Substitutions in a nanobody against a PepSY domain-containing protein

The target is a PepSY domain-containing protein from Gammaproteobacteria.

Target sequence: RDAGTIKSFEELNKNAIAKHPGSSVHDTELEEEYGRYIYQVELRDPQGVKWDLELDAATGAVLKDHQAD

Starting nanobody, numbered sequentially along the chain: QVQLVESGGGSVQAGGSLRLSCAASGKTFGLKAVGWFRQAPGKEREGVAALISIGDETYYADSVKGRFTVSLDNAKNTVYLQMNSLKPEDTALYYCAAVESKKFRFLGPESYDYWGQGTQVTVSA

Folding the sequences together gives this model.
Amino acid sequence: RDAGTIKSFEELNKNAIAKHPGSSVHDTELEEEYGRYIYQVELRDPQGVKWDLELDAATGAVLKDHQAD
Amino acid sequence: QVQLVESGGGSVQAGGSLRLSCAASGKTFGLKAVGWFRQAPGKEREGVAALISIGDETYYADSVKGRFTVSLDNAKNTVYLQMNSLKPEDTALYYCAAVESKKFRFLGPESYDYWGQGTQVTVSA
């Protein structure tokens, strides 16, 4: 049990939504690779546009941000 | 190589509470998450809540946030779903599921490797 190695999902979602204000979270995924955690989140903005983001779960930094489908 | 058994389902009136249990056995070392899912008649199975092993973080579907709580009893190897303020729309067959994979969608049934048989929850108006 590794407490404190990643940011809370609430904080990660807040960071993601800051990139596309007014969005809601519609899907979430976590990937572990070599002890690192990548948080992937799909947002739906107020116009219904979908955005796929990846965040470094430890730092909260946005690594990828692009329009989905 | 992991067995999951749900219990605690039943019938309650709207506004009531139930606690579901998911007892895990077998080779549970390495599980990345345990999730609760539900399926109402004529609807697709949907994710309700998940307990993610890293950081002991929990994640909830918007429809249950604030009403349902996931917890873990390590000594009993059992995950609980506490359901408060139940509504008729919460009526469904509830499943416990677990993930071994290092990449998974928190509330996506396709990501989960092991499944229980389900326990029925019925909420009357």
């Amino acid at each position: 049990r590794d407490a404190g190695t990643i940011k809370s999902f609430e904080e990660l979602n807040k960071n993601a939504i800051a990139k596309h204000p007014g969005s809601s979270v519609h899907d979430t995924e976590l990937e572990e690779e070599y002890g690192r955690y990548i948080y992937q989140v799909e947002l739906r903005d107020p116009q219904g546009v979908k955005w796929d983001l990846e965040l470094d779960a430890a730092t909260g930094a946005v690594l990828k941000d692009h329009q989905a489908d | 190589q992991v067995q999951l058994v749900e219990s605690g389902g039943g019938s309650v009136q709207a506004g009531g509470s139930l606690r579901l249990s998911c007892a895990a056995s077998g080779k549970t070392f390495g599980l990345k998450a345990v999730g609760w899912f539900r399926q109402a008649p004529g609807k697709e199975r949907e994710g309700v809540a998940a307990l993610i092993s890293i950081g002991d973080e929990t994640y909830y579907a918007d429809s249950v946030k604030g009403r349902f709580t996931v917890s873990l009893d390590n000594a009993k190897n059992t995950v609980y779903l506490q359901m408060n303020s139940l509504k008729p729309e919460d009526t469904a067959l509830y499943y416990c599921a677990a993930v071994e994979s290092k990449k998974f969608r928190f509330l996506g049934p396709e990501s989960y490797d092991y499944w229980g048989q389900g326990t029925q929850v019925t909420v009357s108006a």

All structures and effects described here come from computation, and none has been measured in an experiment.

Trial 1. The nanobody's Lys32, in CDR1, forms a salt bridge with the target's Glu32, and its Lys102, in CDR3, shares a backbone hydrogen bond with that same glutamate. What do K32F and K102R do together? Prediction: binding is improved, and this variant becomes the template. Phe32 trades the salt bridge for packing against target Leu30, Glu32 and Tyr37, while Arg102 keeps the backbone bond and adds packing on Glu32. Covering nonpolar surface may repay the lost charge pair, though neither substitution can be credited alone.

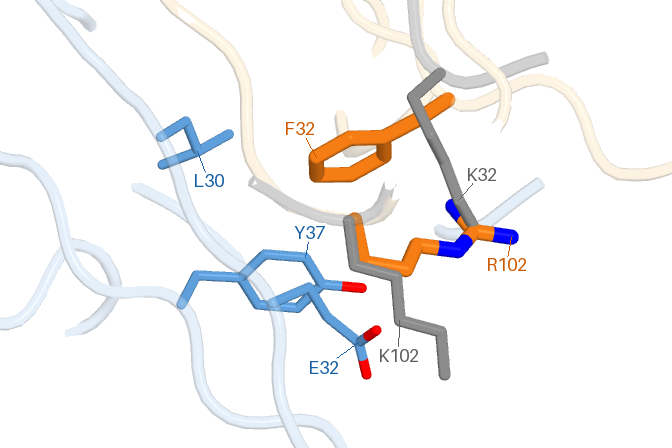
K32F and K102R near target Leu30, Glu32 and Tyr37, with old side chains gray, new ones orange and target residues blue. Each close-up shows one of several predicted models, with close polar atoms joined by dashes; the description keeps to bonds found in a majority of the models.

Trial 2. Thr58, in CDR2, only grazes the target's Phe9. How does T58E fare? Prediction: it underperforms the template in silico. Glu58 is just as peripheral, so contacts do not explain the loss, although extra negative charge may be unwelcome near an acidic target.

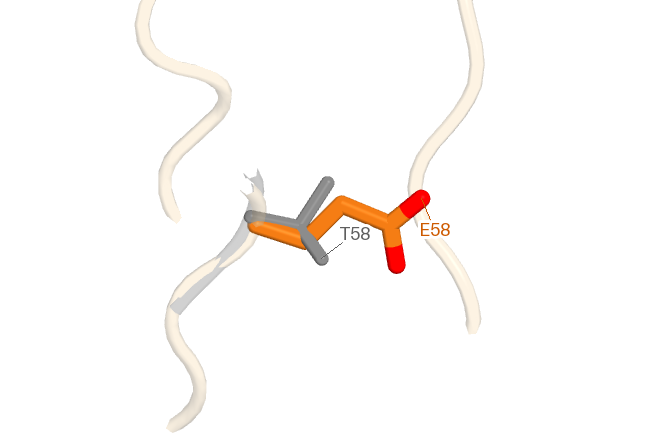
T58E, with no target residue close enough to be drawn.

Trial 3. In CDR2, Ile54 rests against target Thr5, Ile6 and Tyr37. In CDR3, Phe106 packs against target Phe9, Thr28, Glu29, Leu30 and Tyr39, and its backbone hydrogen-bonds to Thr28. What follows from I54V with F106W? Prediction: the pair comes out far behind. No reliable binding arrangement emerges. Tryptophan may be too bulky for this site, but the trial does not separate the substitutions.

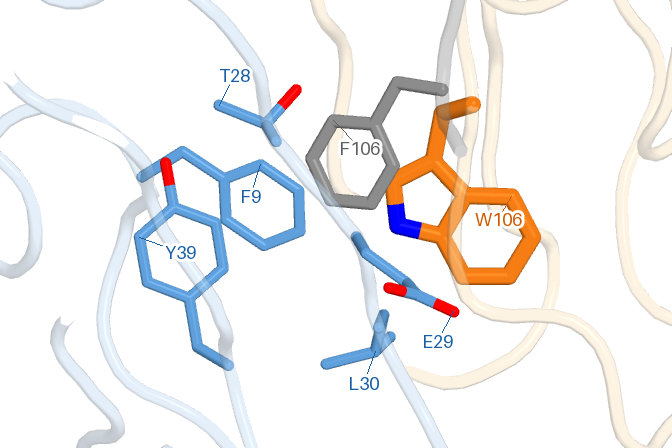
F106W overlaid on the template's pose, with target Phe9, Thr28, Leu30 and Tyr39.

Trial 4. Arg102 lies against the target's Glu32 and bonds to it through the backbone. What is the effect of R102Y? Prediction: affinity falls steeply, and the model cannot place the nanobody with confidence. Tyrosine has the same backbone groups, so the side chain evidently matters, perhaps because a flexible, positive one suits the neighboring target Glu31 and Glu32.

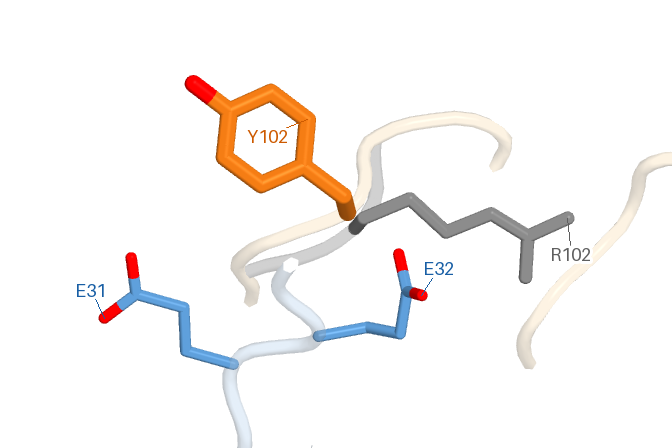
R102Y beside target Glu31 and Glu32.

Trial 5. Ile54 sits on the patch formed by target Thr5, Ile6 and Tyr37. What does an aromatic ring do there, with I54F? Prediction: the variant binds far more weakly than the template. Its position on the target becomes uncertain. Both residues are hydrophobic, so shape is the likelier problem, with a rigid ring fitting poorly where a compact, branched chain sits.

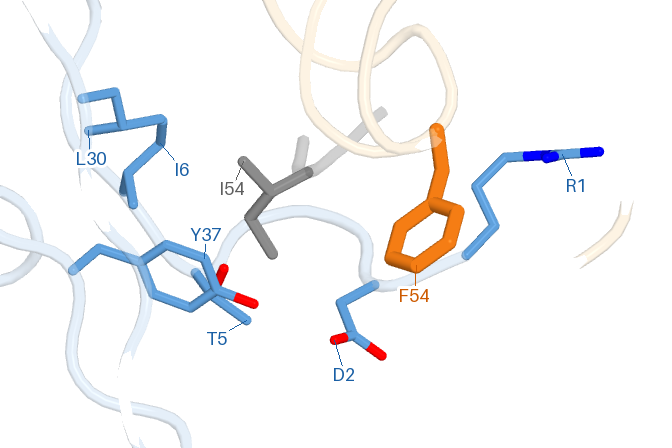
I54F overlaid on the template's pose, with target Thr5, Ile6 and Tyr37.

Trial 6. Phe106 combines side-chain packing with a backbone hydrogen bond to target Thr28. What happens with F106P? Prediction: binding is greatly reduced, and no dependable complex is found. Proline lacks a backbone NH and restricts the chain's geometry, which probably disrupts the pairing of CDR3 with the target's strand.

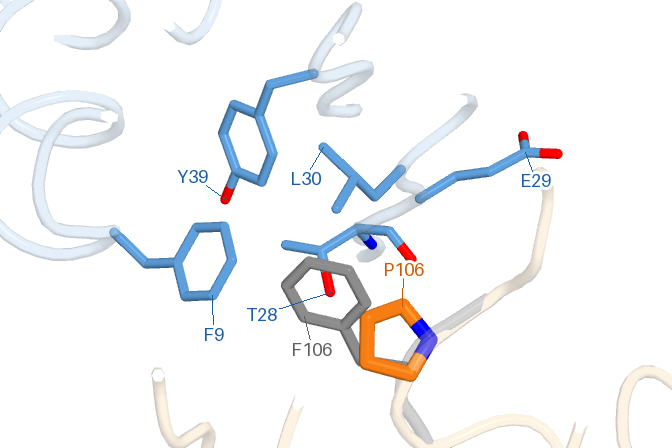
F106P overlaid on the template's pose, with target Phe9, Thr28, Leu30 and Tyr39.

Trial 7. Ser53, in CDR2, has no lasting contact with the target. Does S53Q make a difference? Prediction: binding is essentially unchanged, and the template stays. The longer Gln53 finds no steady partner either, which suggests that this position contributes little directly.

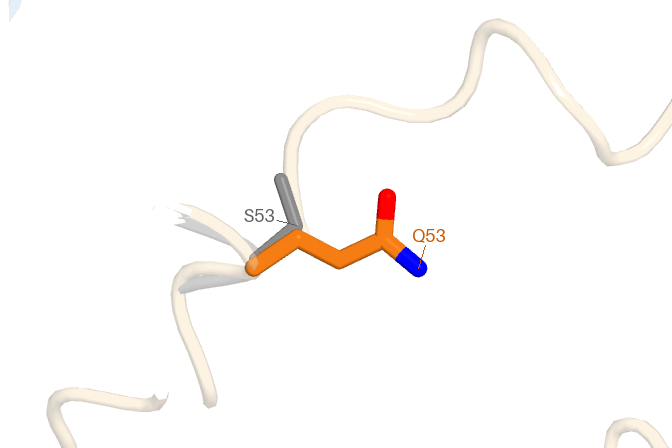
S53Q, with no target residue near enough to be shown.

Trial 8. The backbone of Phe104, in CDR3, hydrogen-bonds to target Leu30, while Phe106 occupies the site around target Phe9 and Tyr39. How do F104R and F106V compare with the template? Prediction: they underperform badly in silico, without a trustworthy pose. Removing both rings may strip too much nonpolar surface from the loop, though either substitution could be responsible.

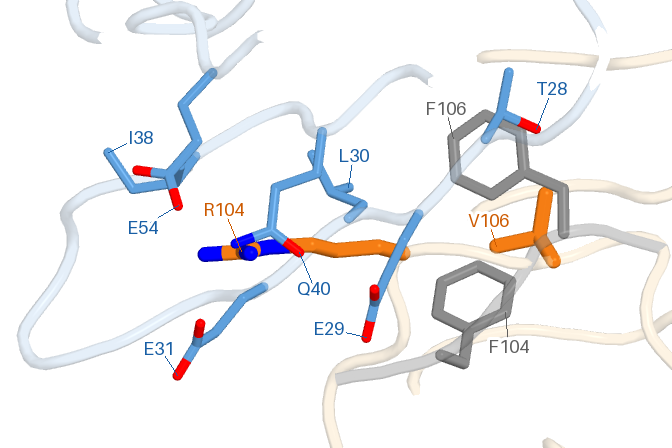
F104R and F106V overlaid on the template's pose, with target Thr28, Glu29, Leu30 and Glu31.

Trial 9. Phe106 reaches target Phe9, Tyr39 and the stretch from Thr28 to Leu30. What comes of F106L? Prediction: affinity rises sharply, and this variant is the new template. Leu106 keeps the backbone bond but packs only against Phe9 and Thr28, and the nanobody's Lys103 loses a salt bridge to target Glu29. Thinner contacts do not explain the gain. Possibly the smaller hydrophobic side chain lets the loop settle with less strain.

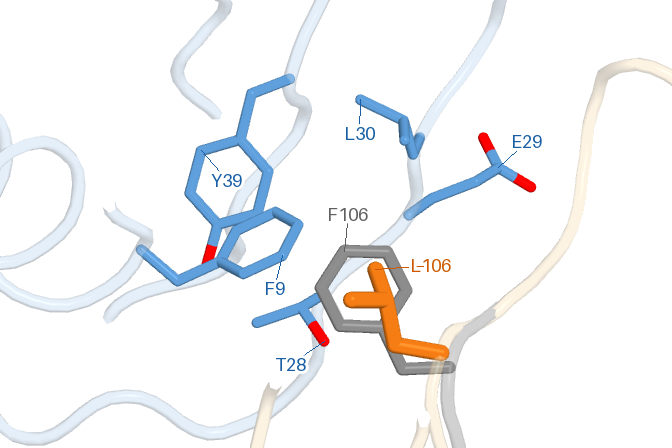
F106L among target Phe9, Thr28, Glu29, Leu30 and Tyr39.

Trial 10. Ile54 still touches target Thr5, Ile6 and Tyr37, and Leu106 touches target Phe9 and Thr28. What do I54V and L106I bring? Prediction: the pair outperforms the template in silico and replaces it. Val54 keeps the same partners, while Ile106 holds the backbone bond and extends its packing to target Glu29, Leu30 and Tyr39. Isoleucine's branching may suit strand-like pairing, but the credit cannot be divided. Since Val54 is tolerated here, tryptophan is the likelier cause of the loss in trial 3.

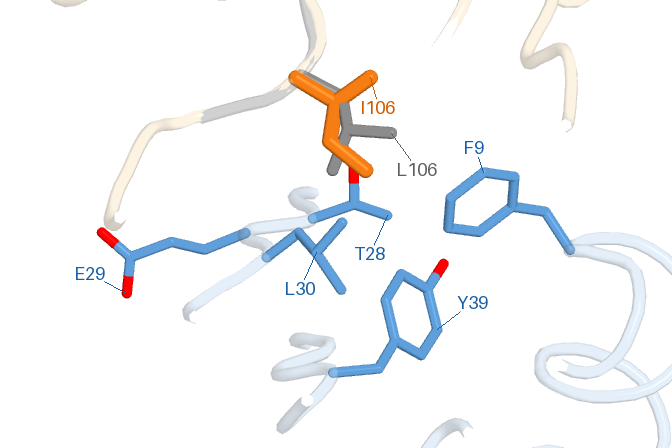
L106I among target Phe9, Thr28, Glu29, Leu30 and Tyr39.

Trial 11. Glu57, in CDR2, lies along target Ile6, Ser8 and Phe9, and Phe104 now packs on target Leu30 as well as bonding to its backbone. Where do E57D and F104W leave the design? Prediction: it comes out behind. Asp57 reaches only Phe9, whereas Trp104 keeps the old contacts. The nanobody's Arg102 gains a salt bridge to target Glu32, but its Phe32 slips off Leu30 and its Val54 off Thr5. Lost packing may outweigh the new charge pair, with either substitution a possible cause.

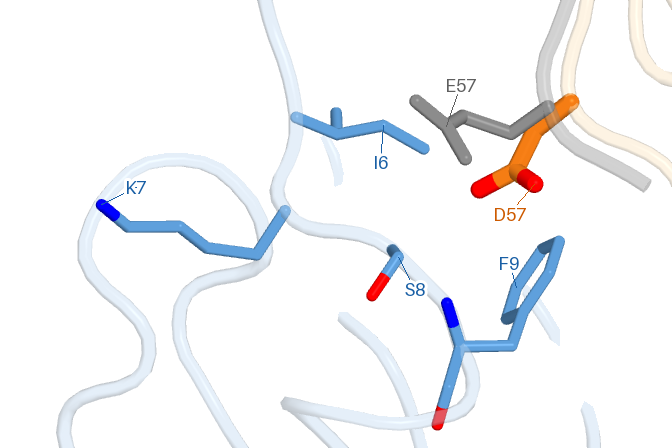
E57D beside target Ile6, Lys7, Ser8 and Phe9.

Trial 12. Tyr59, in CDR2, packs against target Phe9 and Thr28, both of which Ile106 also touches. What is the result of Y59F with I106M? Prediction: the variant binds much more weakly. Phe59 retains its partners, while Met106 keeps the backbone bond but no longer packs on target Thr28 or Glu29. An unbranched chain may fit the strand less snugly, although the missing tyrosine hydroxyl could also matter.

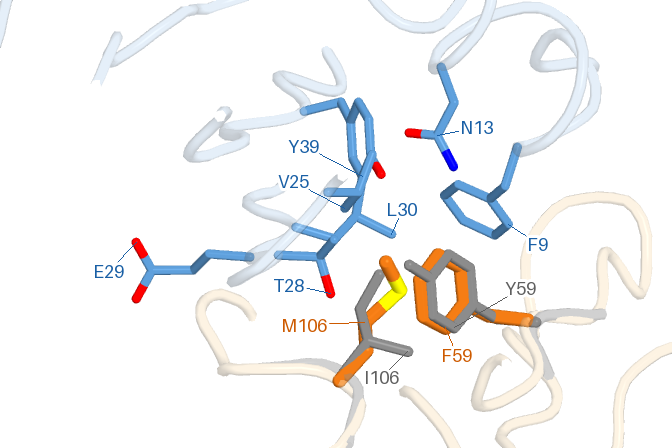
Y59F and I106M with target Phe9, Thr28, Leu30 and Tyr39.

Trial 13. Val54 nestles against target Thr5, Ile6 and Tyr37. What does V54Y do? Prediction: binding is reduced. Tyr54 makes no persistent contact with the target, so the larger residue ends up touching less. Together with I54F, this suggests that the position suits small aliphatic side chains better than rings.

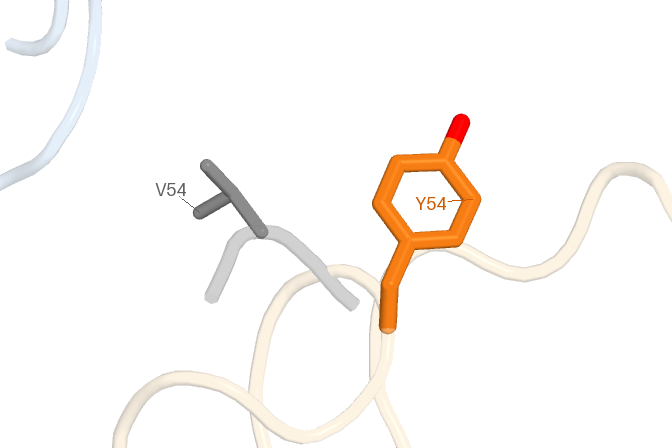
V54Y with the old nanobody overlaid on the new pose, and no target residue close enough to be drawn.

Trial 14. In CDR3, Arg102 contacts target Glu32, and Arg105 forms a salt bridge with target Asp27. How does the design respond to R102L and R105N? Prediction: affinity drops a long way, and no convincing complex is obtained. Both substitutions remove positive charge facing an acidic strand, a plausible cause, though their shares are unknown.

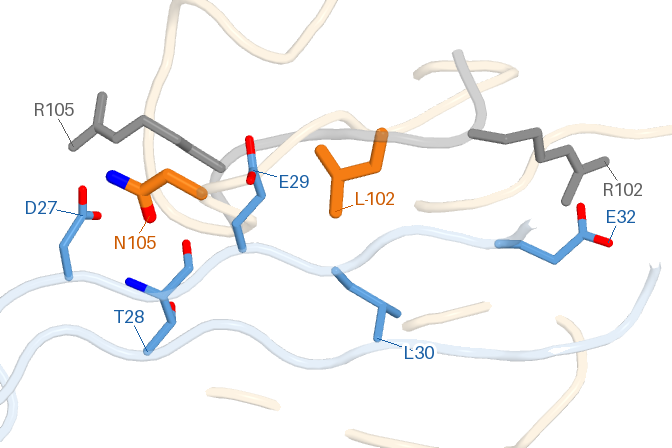
R102L and R105N overlaid on the template's pose, with target Asp27, Glu29 and Glu32.

Trial 15. Gly55, in CDR2, just brushes target Gly4, while Lys103, in CDR3, lies against target Glu29 and Glu31. What about G55W with K103M? Prediction: the pair falls far behind the template, and the pose is left unresolved. Tryptophan may crowd the CDR2 turn, and methionine removes a positive charge between glutamates. Either could account for the result.

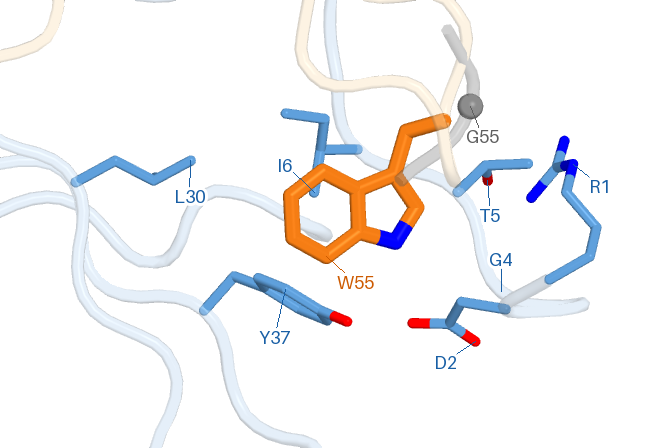
G55W overlaid on the template's pose, with target Gly4, Thr5, Ile6 and Tyr37.

Trial 16. Gly55 is at the edge of the interface by target Gly4, and Phe104 sits on target Leu30. What changes with G55Y and F104I? Prediction: binding is strongly reduced. Tyr55 packs against target Asp2, Thr5, Ile6 and Tyr37, but the nanobody's Val54 loses its hold on that patch. Ile104 keeps the backbone bond without packing on Leu30. The new contacts seem to displace better ones, though neither substitution is tested alone.

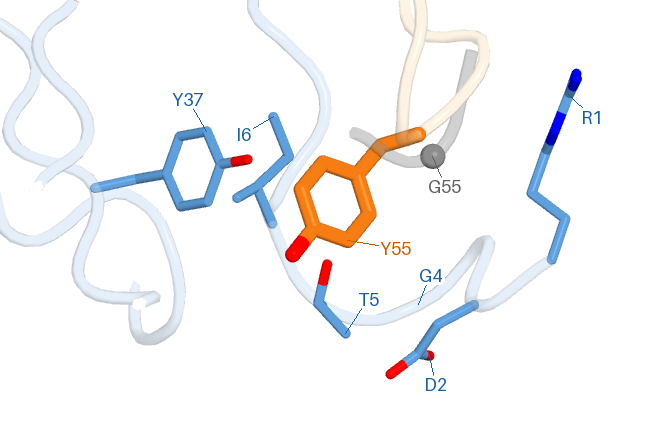
G55Y with target Asp2, Gly4, Thr5, Ile6 and Tyr37.

Trial 17. Gly55 hardly meets target Gly4, whereas Ile106 is surrounded by target Phe9, Thr28, Glu29, Leu30 and Tyr39. How do G55D and I106V perform? Prediction: they underperform heavily in silico, with no settled placement on the target. Valine may be too short to fill the site, or aspartate may disturb a turn that relies on glycine's flexibility.

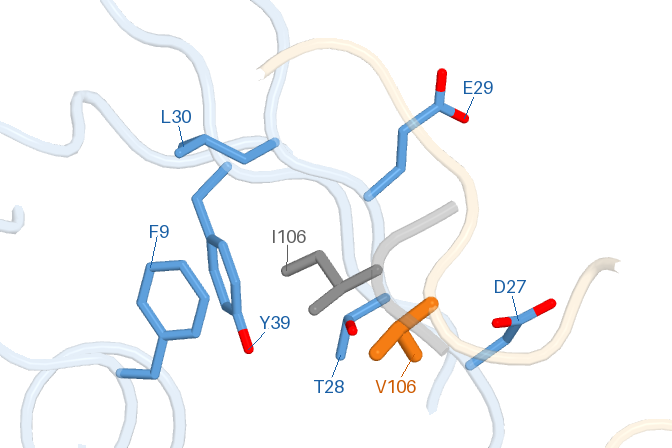
I106V among target Phe9, Thr28, Leu30 and Tyr39.

Trial 18. Glu57 contacts target Ile6, Ser8 and Phe9, and Arg105 pairs with target Asp27. What is the outcome of E57D with R105Y? Prediction: the variant binds far more weakly, and its pose is unreliable. Tyrosine cannot form the salt bridge, and aspartate has less reach. The loss is larger than when E57D appears in trial 11, which points toward Arg105 without isolating it.

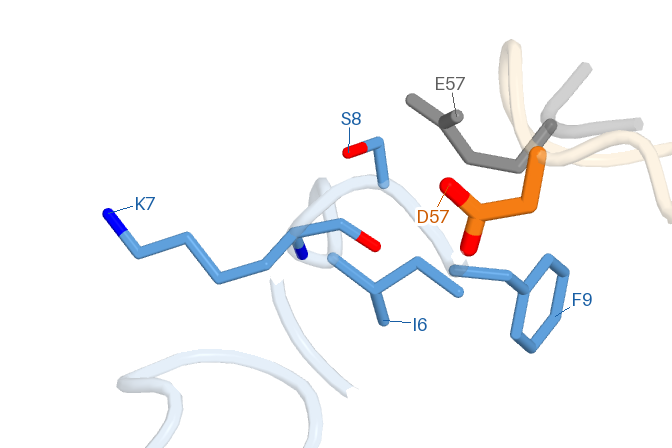
E57D overlaid on the template's pose, with target Ile6, Ser8 and Phe9.

Trial 19. Ile106 packs between the target's Phe9, Tyr39 and the strand from Thr28 to Leu30. What does a polar side chain do there, with I106Q? Prediction: affinity falls markedly. Gln106 hydrogen-bonds to Thr28 and packs on Thr28 and Glu29, but loses Phe9, Leu30 and Tyr39. Polar contact apparently cannot replace the covering of these hydrophobic residues.

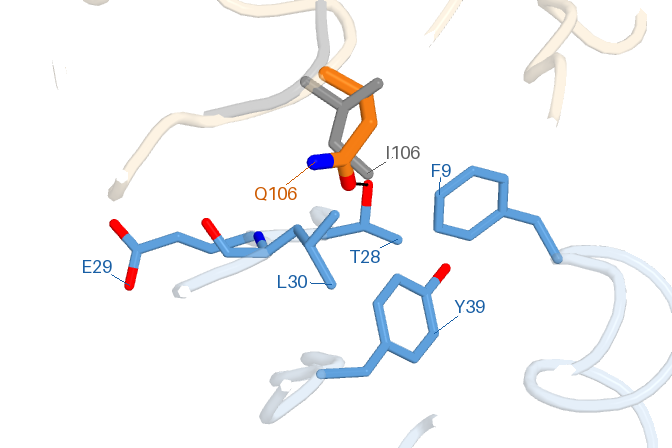
I106Q among target Phe9, Thr28, Glu29, Leu30 and Tyr39.

The best design overall is the template from trial 10, which carries K32F, I54V, K102R and F106I relative to the start. It is predicted to bind much more tightly than the starting nanobody, with a confidently modelled interface.

Final nanobody: QVQLVESGGGSVQAGGSLRLSCAASGKTFGLFAVGWFRQAPGKEREGVAALISVGDETYYADSVKGRFTVSLDNAKNTVYLQMNSLKPEDTALYYCAAVESRKFRILGPESYDYWGQGTQVTVSA

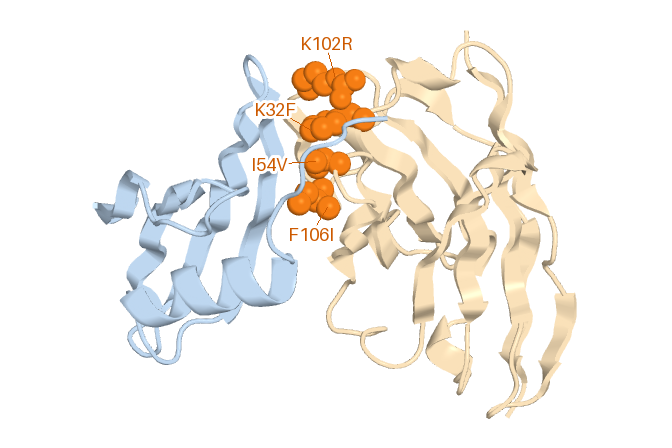
The whole final complex, with the target pale blue, the nanobody pale orange and side chains that differ from the start shown as orange spheres.

What does this target want from a binder? The predictions favor a CDR3 that runs along the target's strand, with backbone hydrogen bonds from nanobody positions 102, 104 and 106 to target Glu32, Leu30 and Thr28. At 106, they favor a medium-sized, branched hydrophobic side chain, isoleucine or leucine, against target Phe9 and Thr28. They also favor keeping Phe104 over target Leu30, and the positive Arg102, Lys103 and Arg105 opposite the strand's acidic residues, although much of that evidence comes from paired substitutions.

Around this core, the favored nanobody has Phe32 against target Leu30 and Tyr37, a small aliphatic residue at 54 against target Thr5, Ile6 and Tyr37, and Ile52, Glu57 and Tyr59 around target Phe9. Single substitutions argue against aromatic rings at 54, glutamate at 58, tyrosine at 102, and proline or glutamine at 106. With less certainty, the predictions also discourage replacing Gly55, shortening Glu57, removing positive charge from CDR3, and placing tryptophan, methionine or valine at 106.